A tyrosine on a β-strand, next to two helices that offer leucines and valines among charged side chains, marks the binding site on this target, a bacterial RelE/ParE family toxin from a type II toxin-antitoxin system. The binder is a 122-residue nanobody.

Target sequence: MYKIEYLPCALDDLKEIAGYIMDKLDNPIAAENLVKEIVEKVDLLSDFPYSAPCYMPIKSLTHEYRKLLVKNYFIFYKVNETEKTVTVARIIYARRNIGTLLENT

Starting nanobody: EVQLVESGGGLVQPGGSLRLSCAASGFYSNAYSIGWFRQAPGQEREFVAWISMFDDRTYYSDSAKGRFTISRDNAKNTVYLQMNSLKPEDTGVYFCAKLFPHLRSPRFADSWGQGTQVTVSS

Structure prediction before any mutation:
């Protein structure tokens, strides 16, 4: 079983997403349900860390990221097999066409 | 398996103090918070305070702010609720709970302890 570690920026991402839905869209129930669903889906990575596809950006990175989709959000994470740790790096609102976004990245 | 065990409840006079402890184990993620809720006789559970297991940020209900302090000891995986200036309306069963990040509602608690009784009476 892998340990799940959210980086500070990922927890901030989650807070901003929940805060936007709660305050700007005036929908606290939806914000709460989204937070719950994101965390629950990420928790499954403790047993299935390689279940989401690799994200291979054009720009040089020293570590390989994986991209998990939950609702309209991408959760970017990496797996450290030696440490048995899943590190969640960012949670980003998925825009419309992912192929177009990847081409512009 | 997440396990939460409350202790430190008891009988105290109005104006007195109690320190509740929540021993937590079985966590494999840093995304959760530990919160205290209380349930008065005939009432629904209500939020008291929470602390983030990631950065120790805290939040208090209006009834707790200024009188209660939530803290934790990372070495022991223990969360404390220091309750000062206790009033009869603070009487109830105090539960600690594992909460999803930034959520305070009991319906989003993932795990609960068994509770510890706090009674404030003269």

Every structure and binding outcome here comes from computational prediction, not measurement. Numbering is sequential along each chain, and each round modifies the parent, the best design so far.

Round 1 is Tyr32Phe/Pro101Ala. In CDR1, Tyr32 rests on the toxin's Val39 and hydrogen-bonds to its Asp43, while Pro101 in CDR3 covers toxin Val35 and Val39. With the pair in place, the binder is predicted to underperform the parent. No reliable binding mode emerges. Losing either the hydroxyl or the proline ring could be responsible.

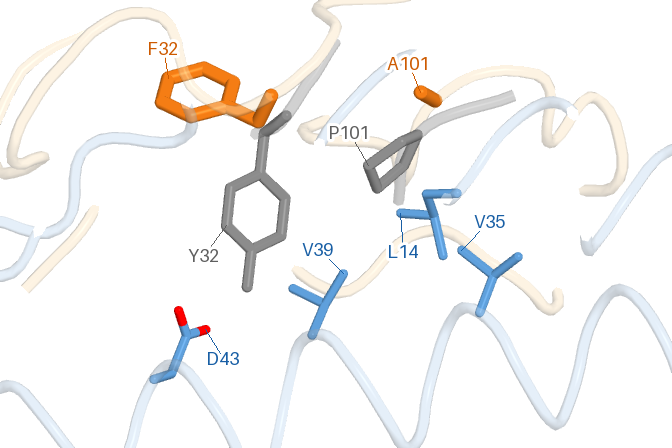
Tyr32Phe/Pro101Ala overlaid on the parent's pose, with old side chains gray, new ones orange, and toxin residues, including Val35, Val39 and Asp43, blue. Throughout, dashed lines are the polar contacts of just the one model drawn; the text counts only contacts that most of the models share.

Round 2, Ala31Val, enlarges a CDR1 residue lying against the strand tyrosine, toxin Tyr6. In this parent, the substitution seems unfavorable to modelled binding. The pose is uncertain, so the contacts offer no explanation.

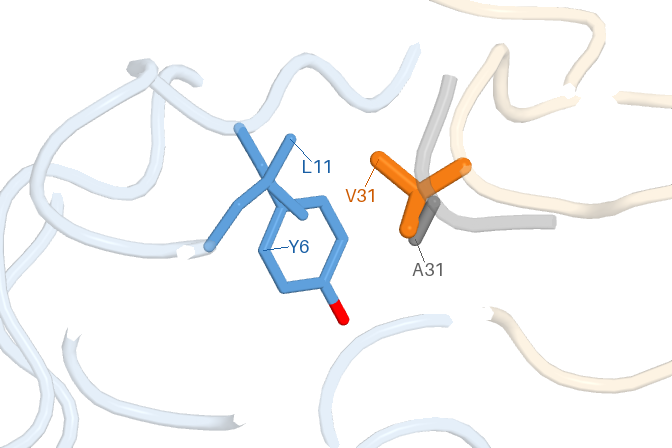
Ala31Val beside toxin Tyr6 and Leu11.

Round 3 is Arg57Asn/Leu103Ser. Arg57 in CDR2 sits near the like charge of toxin Lys15, and Leu103 in CDR3 leans on toxin Glu32 and Val35. Incorporating both is expected to boost affinity greatly, and the variant becomes the parent. The new residues only graze Lys15 and Glu32, but binder Ala31 and Tyr32 gain packing on toxin Val39 and Asp43, respectively. Less repulsion or less bulk may let the nanobody settle closer.

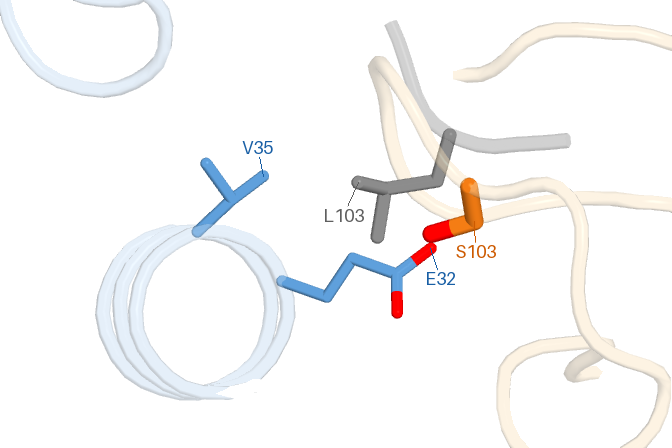
Leu103Ser beside toxin Glu32 and Val35.

Round 4, Ser103Tyr, puts a ring where serine skims toxin Glu32. The variant's affinity is estimated to be far below the parent's. The tyrosine lies on toxin Ala18 and Met22 instead, perhaps because the original fit cannot accommodate it.

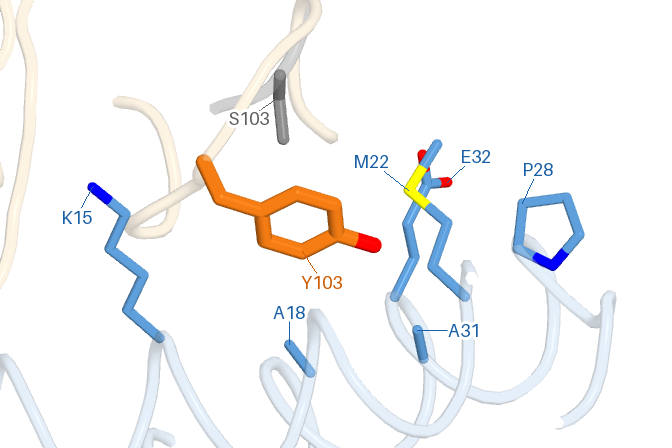
Ser103Tyr near toxin Ala18, Met22 and Glu32, with the parent overlaid on the new pose.

Round 5 is Asn30Phe/Asp55Glu. Asn30 in CDR1 runs along the toxin's strand, pairing backbones with Ile4, touching Glu5 and Tyr6, and hydrogen-bonding to the Tyr6 backbone. Asp55 in CDR2 just reaches toxin Lys15. In the prediction, the pair severely compromises binding. No dependable complex forms, and I suspect the phenylalanine, whose side chain cannot hydrogen-bond to a strand.

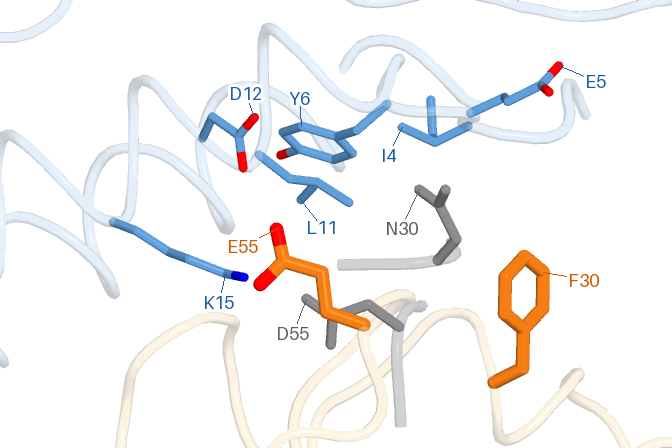
Asn30Phe/Asp55Glu on the parent's pose, near toxin Ile4, Tyr6 and Lys15.

Round 6, Ala31Phe/Asn57Gln, changes the alanine against toxin Tyr6 and Val39 and the asparagine brushing toxin Lys15. So modified, the binder is predicted to fall far short of the parent. Its placement is unresolved, plausibly because a phenyl ring overfills the alanine's space.

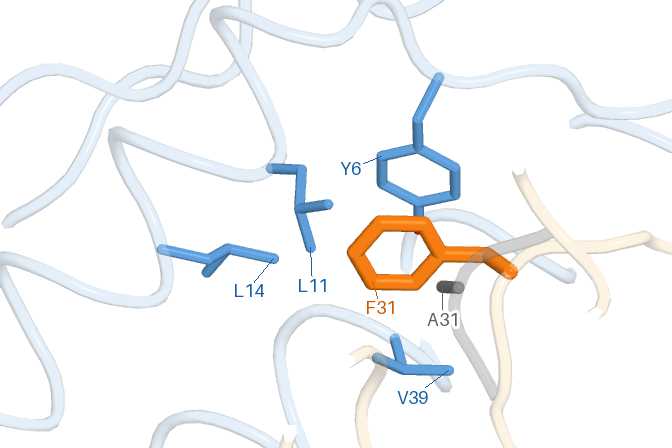
Ala31Phe among toxin Tyr6, Leu11, Leu14 and Val39.

Round 7, Ser103Lys, adds a positive charge where serine lightly meets toxin Glu32. This seems highly unfavorable to computed binding. A salt bridge looks possible on paper, yet no convincing pose results, so length may matter more than charge here.

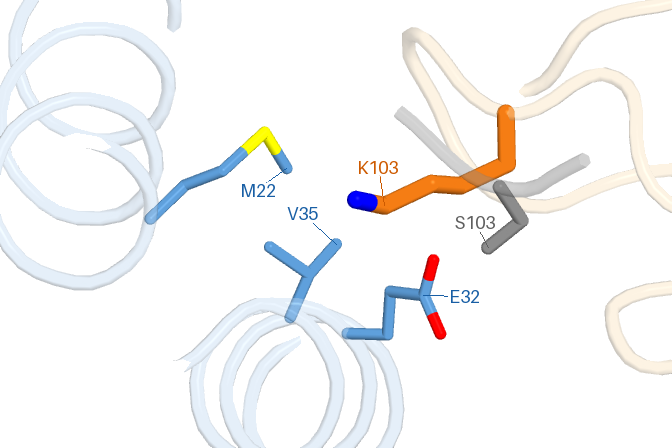
Ser103Lys near toxin Met22, Glu32 and Val35.

Round 8 is Asn57Asp/Pro101Phe. The asparagine grazes toxin Lys15, and the proline sits on toxin Leu14, Val35 and Val39. Incorporating the pair is expected to reduce affinity. Asp57 finds no steady partner, Phe101 lies on Leu14 and Lys15 but leaves both valines, and binder Asn30 loses its backbone bond to toxin Ile4. The larger ring may lever CDR1 away from the strand.

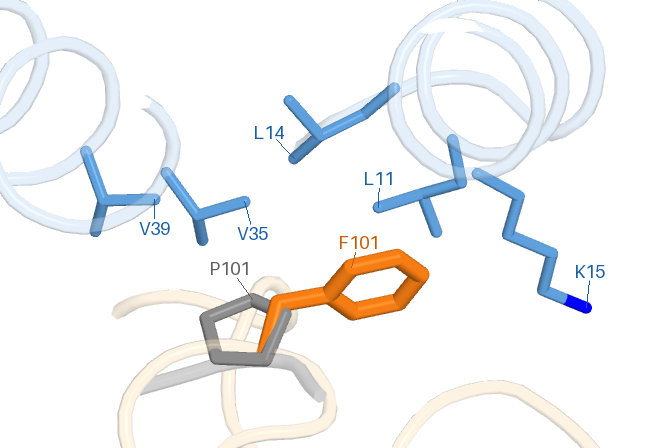
Pro101Phe among toxin Leu14, Lys15, Val35 and Val39.

Round 9 repeats Ala31Val, with the alanine now touching toxin Val39 as well as Tyr6. Affinity is estimated to be higher than the parent's, and the substitution is kept. Valine holds both contacts and adds toxin Leu11, probably filling a small hydrophobic gap. Only binder positions 57 and 103 differ from round 2, so a substitution's value can depend on other loops.

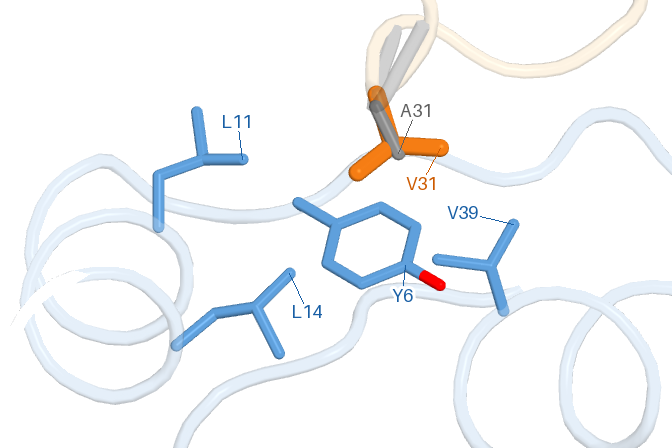
Ala31Val among toxin Tyr6, Leu11, Leu14 and Val39.

Round 10 is Val31Leu/Phe108Asn. The valine contacts toxin Tyr6, Leu11 and Val39, while Phe108 in CDR3 lies across helical toxin residues Glu32, Asn33 and Lys36. With these in place, the modelled binder badly underperforms the parent. It has no trustworthy pose. Leucine may be too large, or asparagine too small and polar to replace the ring.

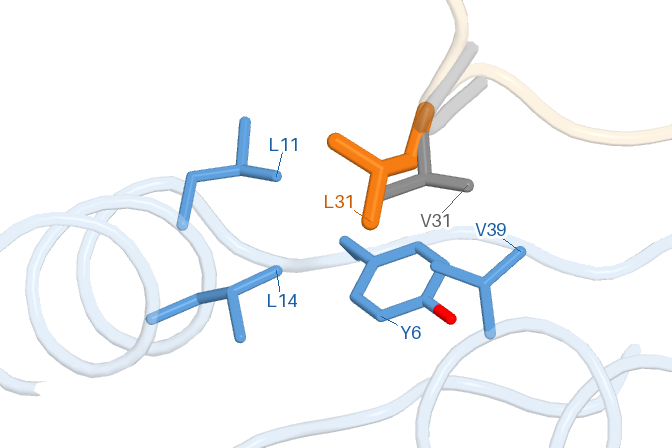
Val31Leu among toxin Tyr6, Leu11, Leu14 and Val39.

Round 11, Asn30Arg/Phe108Val, alters the asparagine bonded to the toxin's strand and that same phenylalanine on its helix. Together they seem very unfavorable to predicted binding. No clear complex emerges, possibly because both contact patches are disturbed at once.

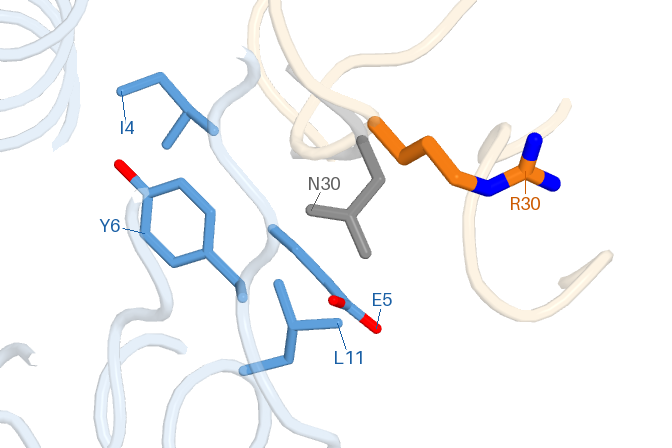
Asn30Arg on the parent's pose, beside toxin Ile4, Glu5 and Tyr6.

Round 12 is Phe100Lys/Pro101Ser. In CDR3, Phe100 covers toxin Lys36, Val39 and Glu40, and Pro101 covers toxin Val35 and Val39. The pair is expected to reduce affinity sharply. The docking is uncertain, and polar side chains are probably poor cover for those valines.

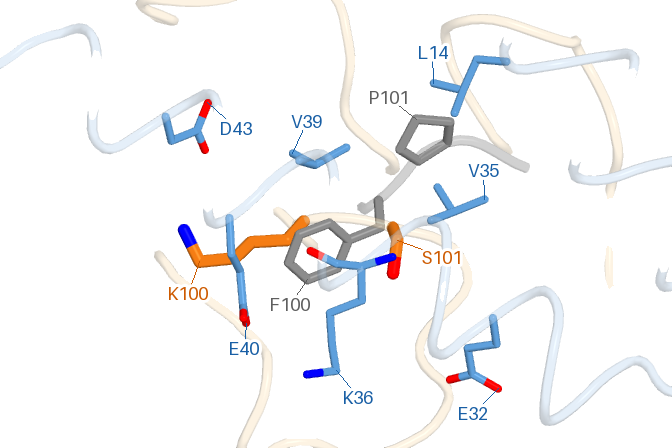
Phe100Lys/Pro101Ser facing toxin Val35, Lys36, Val39 and Glu40.

Round 13, Ser103His/Phe108Tyr, changes the serine skimming toxin Glu32 and the ring spanning toxin Glu32, Asn33 and Lys36. Estimated affinity is far lower than the parent's, with no reliable pose. Histidine fits the pattern of bulk being costly at binder position 103, though the tyrosine could contribute.

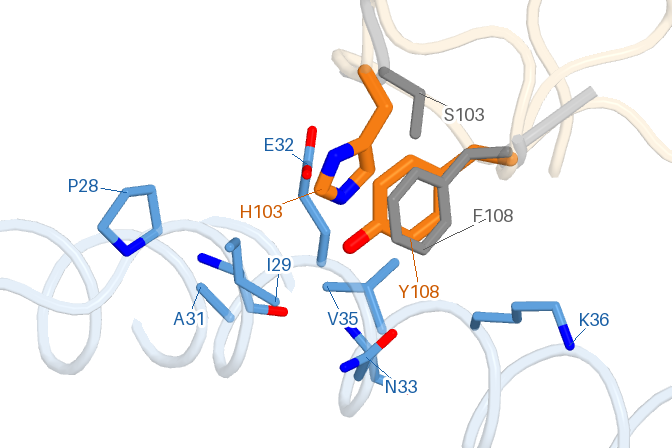
Ser103His/Phe108Tyr on the parent's pose, near toxin Glu32, Asn33 and Lys36.

Round 14, Phe100Tyr, adds a hydroxyl to the ring over toxin Lys36, Val39 and Glu40. In the prediction it appears neutral, and the parent stays. Tyrosine keeps the packing and hydrogen-bonds to Glu40, which may only repay the cost of displacing water.

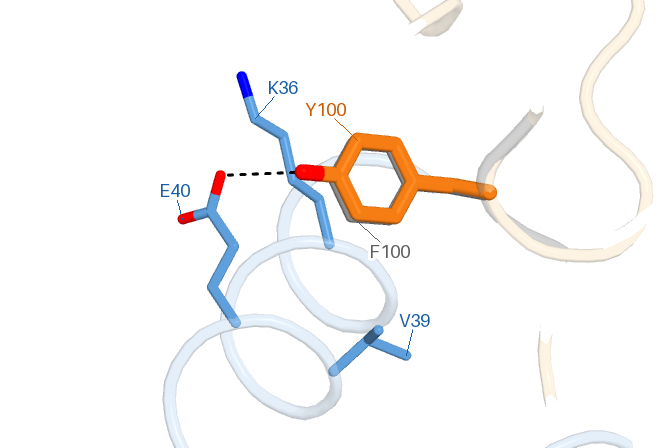
Phe100Tyr against toxin Lys36, Val39 and Glu40.

Round 15 is Asn57Arg/His102Phe. Asn57 now has no steady contact, and His102 in CDR3 only brushes toxin Glu32. With both in place, the binder is predicted to outperform the parent, and replaces it. Phe102 settles on toxin Leu14, Lys15 and Val35, while binder Phe54 gains toxin Leu7 and binder Val31 loses toxin Leu11. Since Arg57 again faces the like charge of Lys15, the new hydrophobic packing is the likelier cause, although neither substitution is tested alone.

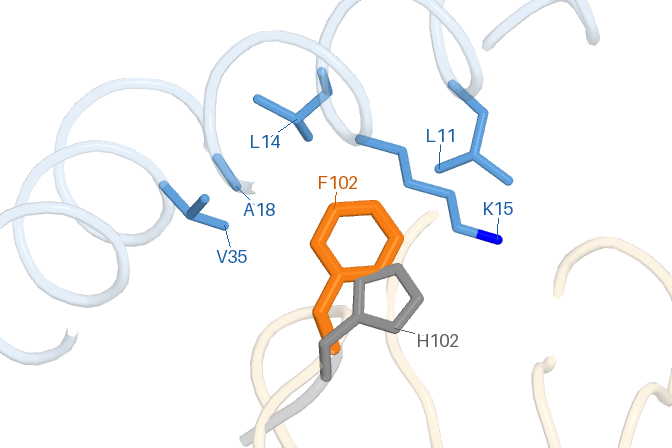
His102Phe among toxin Leu14, Lys15 and Val35.

Round 16 is Ser29Glu/Ser33Ala, in CDR1. Ser29 touches toxin Ile4, and Ser33 has no consistent partner. The pair seems strongly unfavorable to modelled binding, leaving the pose undefined. Glutamate might be repelled by toxin Asp43, or Ser33 might support the loop's shape.

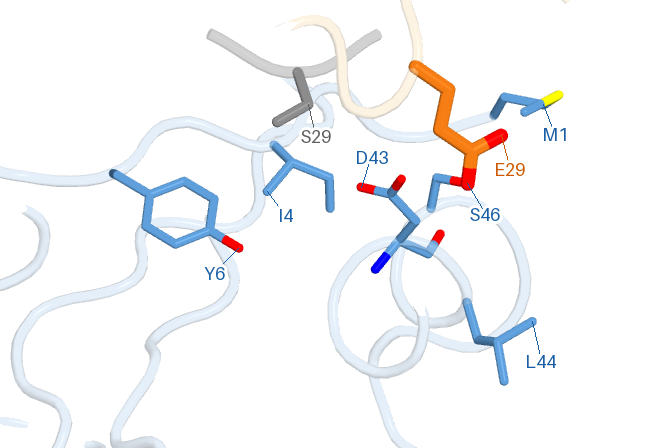
Ser29Glu on the parent's pose, near toxin Ile4, Tyr6 and Asp43.

Round 17, Asn30Asp/Phe54Ala, changes the strand-bonded asparagine and a CDR2 ring lying on toxin Leu7, Pro8 and Leu11. Incorporating them is expected to leave affinity about the same, so the parent stands. Asp30, shaped like asparagine, keeps both hydrogen bonds. Ala54 scarcely reaches Leu11 and binder Phe102 loses toxin Val35, but a new salt bridge from binder Arg57 to toxin Asp12 may compensate.

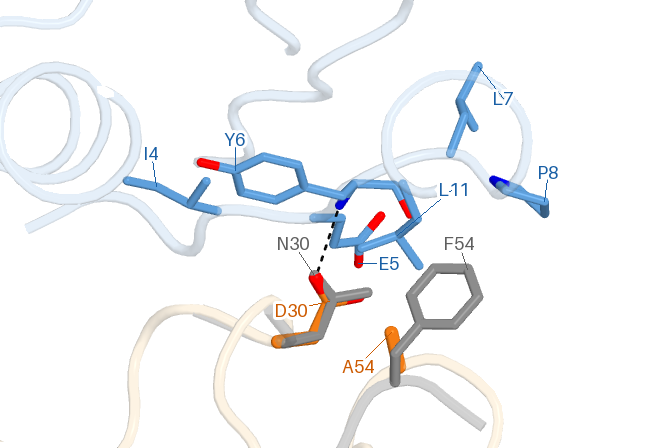
Asn30Asp/Phe54Ala along toxin Ile4 through Pro8, and Leu11.

Round 18, Asn30Leu, changes only the residue bonded to the backbones of toxin Ile4 and Tyr6. Affinity is estimated to be far below the parent's, and no credible pose remains. Leucine is roughly asparagine's size, which suggests that polarity matters here.

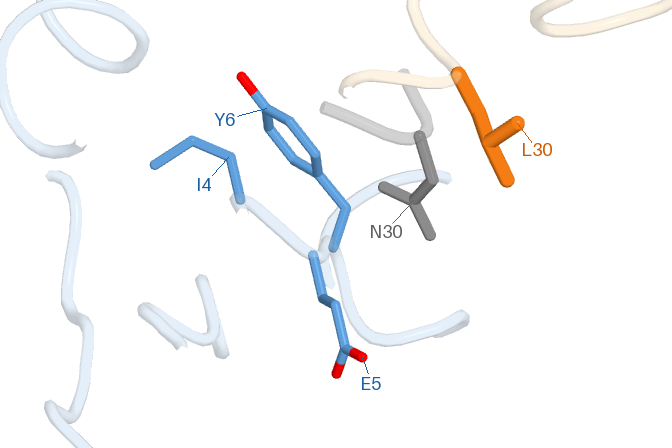
Asn30Leu beside toxin Ile4, Glu5 and Tyr6.

Round 19 is Tyr28Asn/Asn30Gln. Both CDR1 residues pair backbones with toxin Ile4, and Tyr28 also rests on toxin Met1. The combination appears to compromise computed binding severely. Asn28 and Gln30 still hydrogen-bond to the toxin's main chain, but both backbone pairings disappear. Binder Ser29 leaves toxin Ile4, Phe54 trades toxin Leu7 and Pro8 for Lys15, and Phe102 gains toxin Ala18 and Met22, as though the nanobody has slid along the helix.

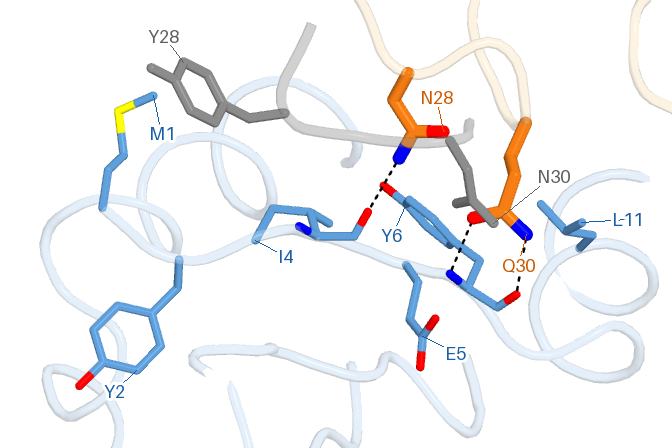
Tyr28Asn/Asn30Gln beside toxin Met1, Ile4, Glu5 and Tyr6.

The best design is the round 15 variant, which carries Ala31Val/His102Phe/Leu103Ser relative to the start, with position 57 back at arginine. It is predicted to bind far better than the starting nanobody, through a confidently modelled interface.

Final sequence: EVQLVESGGGLVQPGGSLRLSCAASGFYSNVYSIGWFRQAPGQEREFVAWISMFDDRTYYSDSAKGRFTISRDNAKNTVYLQMNSLKPEDTGVYFCAKLFPFSRSPRFADSWGQGTQVTVSS

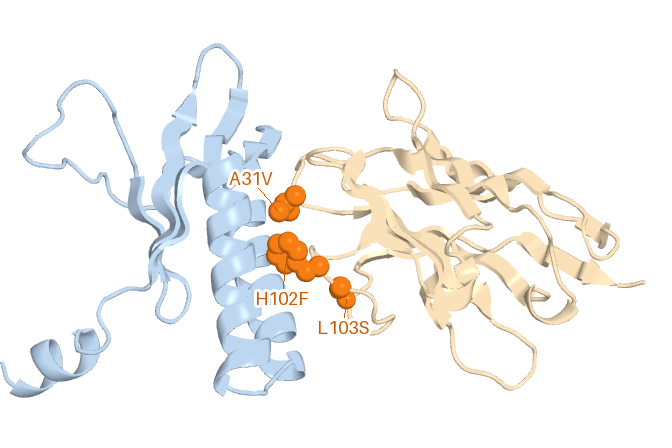
The final complex, with the toxin pale blue, the nanobody pale orange, and side chains that differ from the start as orange spheres.

Along the toxin's strand, the predictions favor a CDR1 that pairs backbones with Ile4 through binder positions 28 and 30, with a short polar side chain, asparagine or apparently aspartate, at 30. In the final background, valine at 31 fits against toxin Tyr6 and Val39, and binder Tyr32 supplies a hydrogen bond to toxin Asp43.

On the helices, they favor a hydrophobic CDR3: phenylalanine or tyrosine at 100, proline at 101, and phenylalanine at 102 and 108, though the last three positions are tested only in paired substitutions. Position 103 does best with a small serine, which ends up hydrogen-bonded to toxin Glu32. Binder positions 54 and 57 look more forgiving. The predictions argue against hydrophobic or long side chains at 30, anything larger than valine at 31, bulk at 103, and polar replacements for the CDR3 rings that cover the toxin's Val35 and Val39.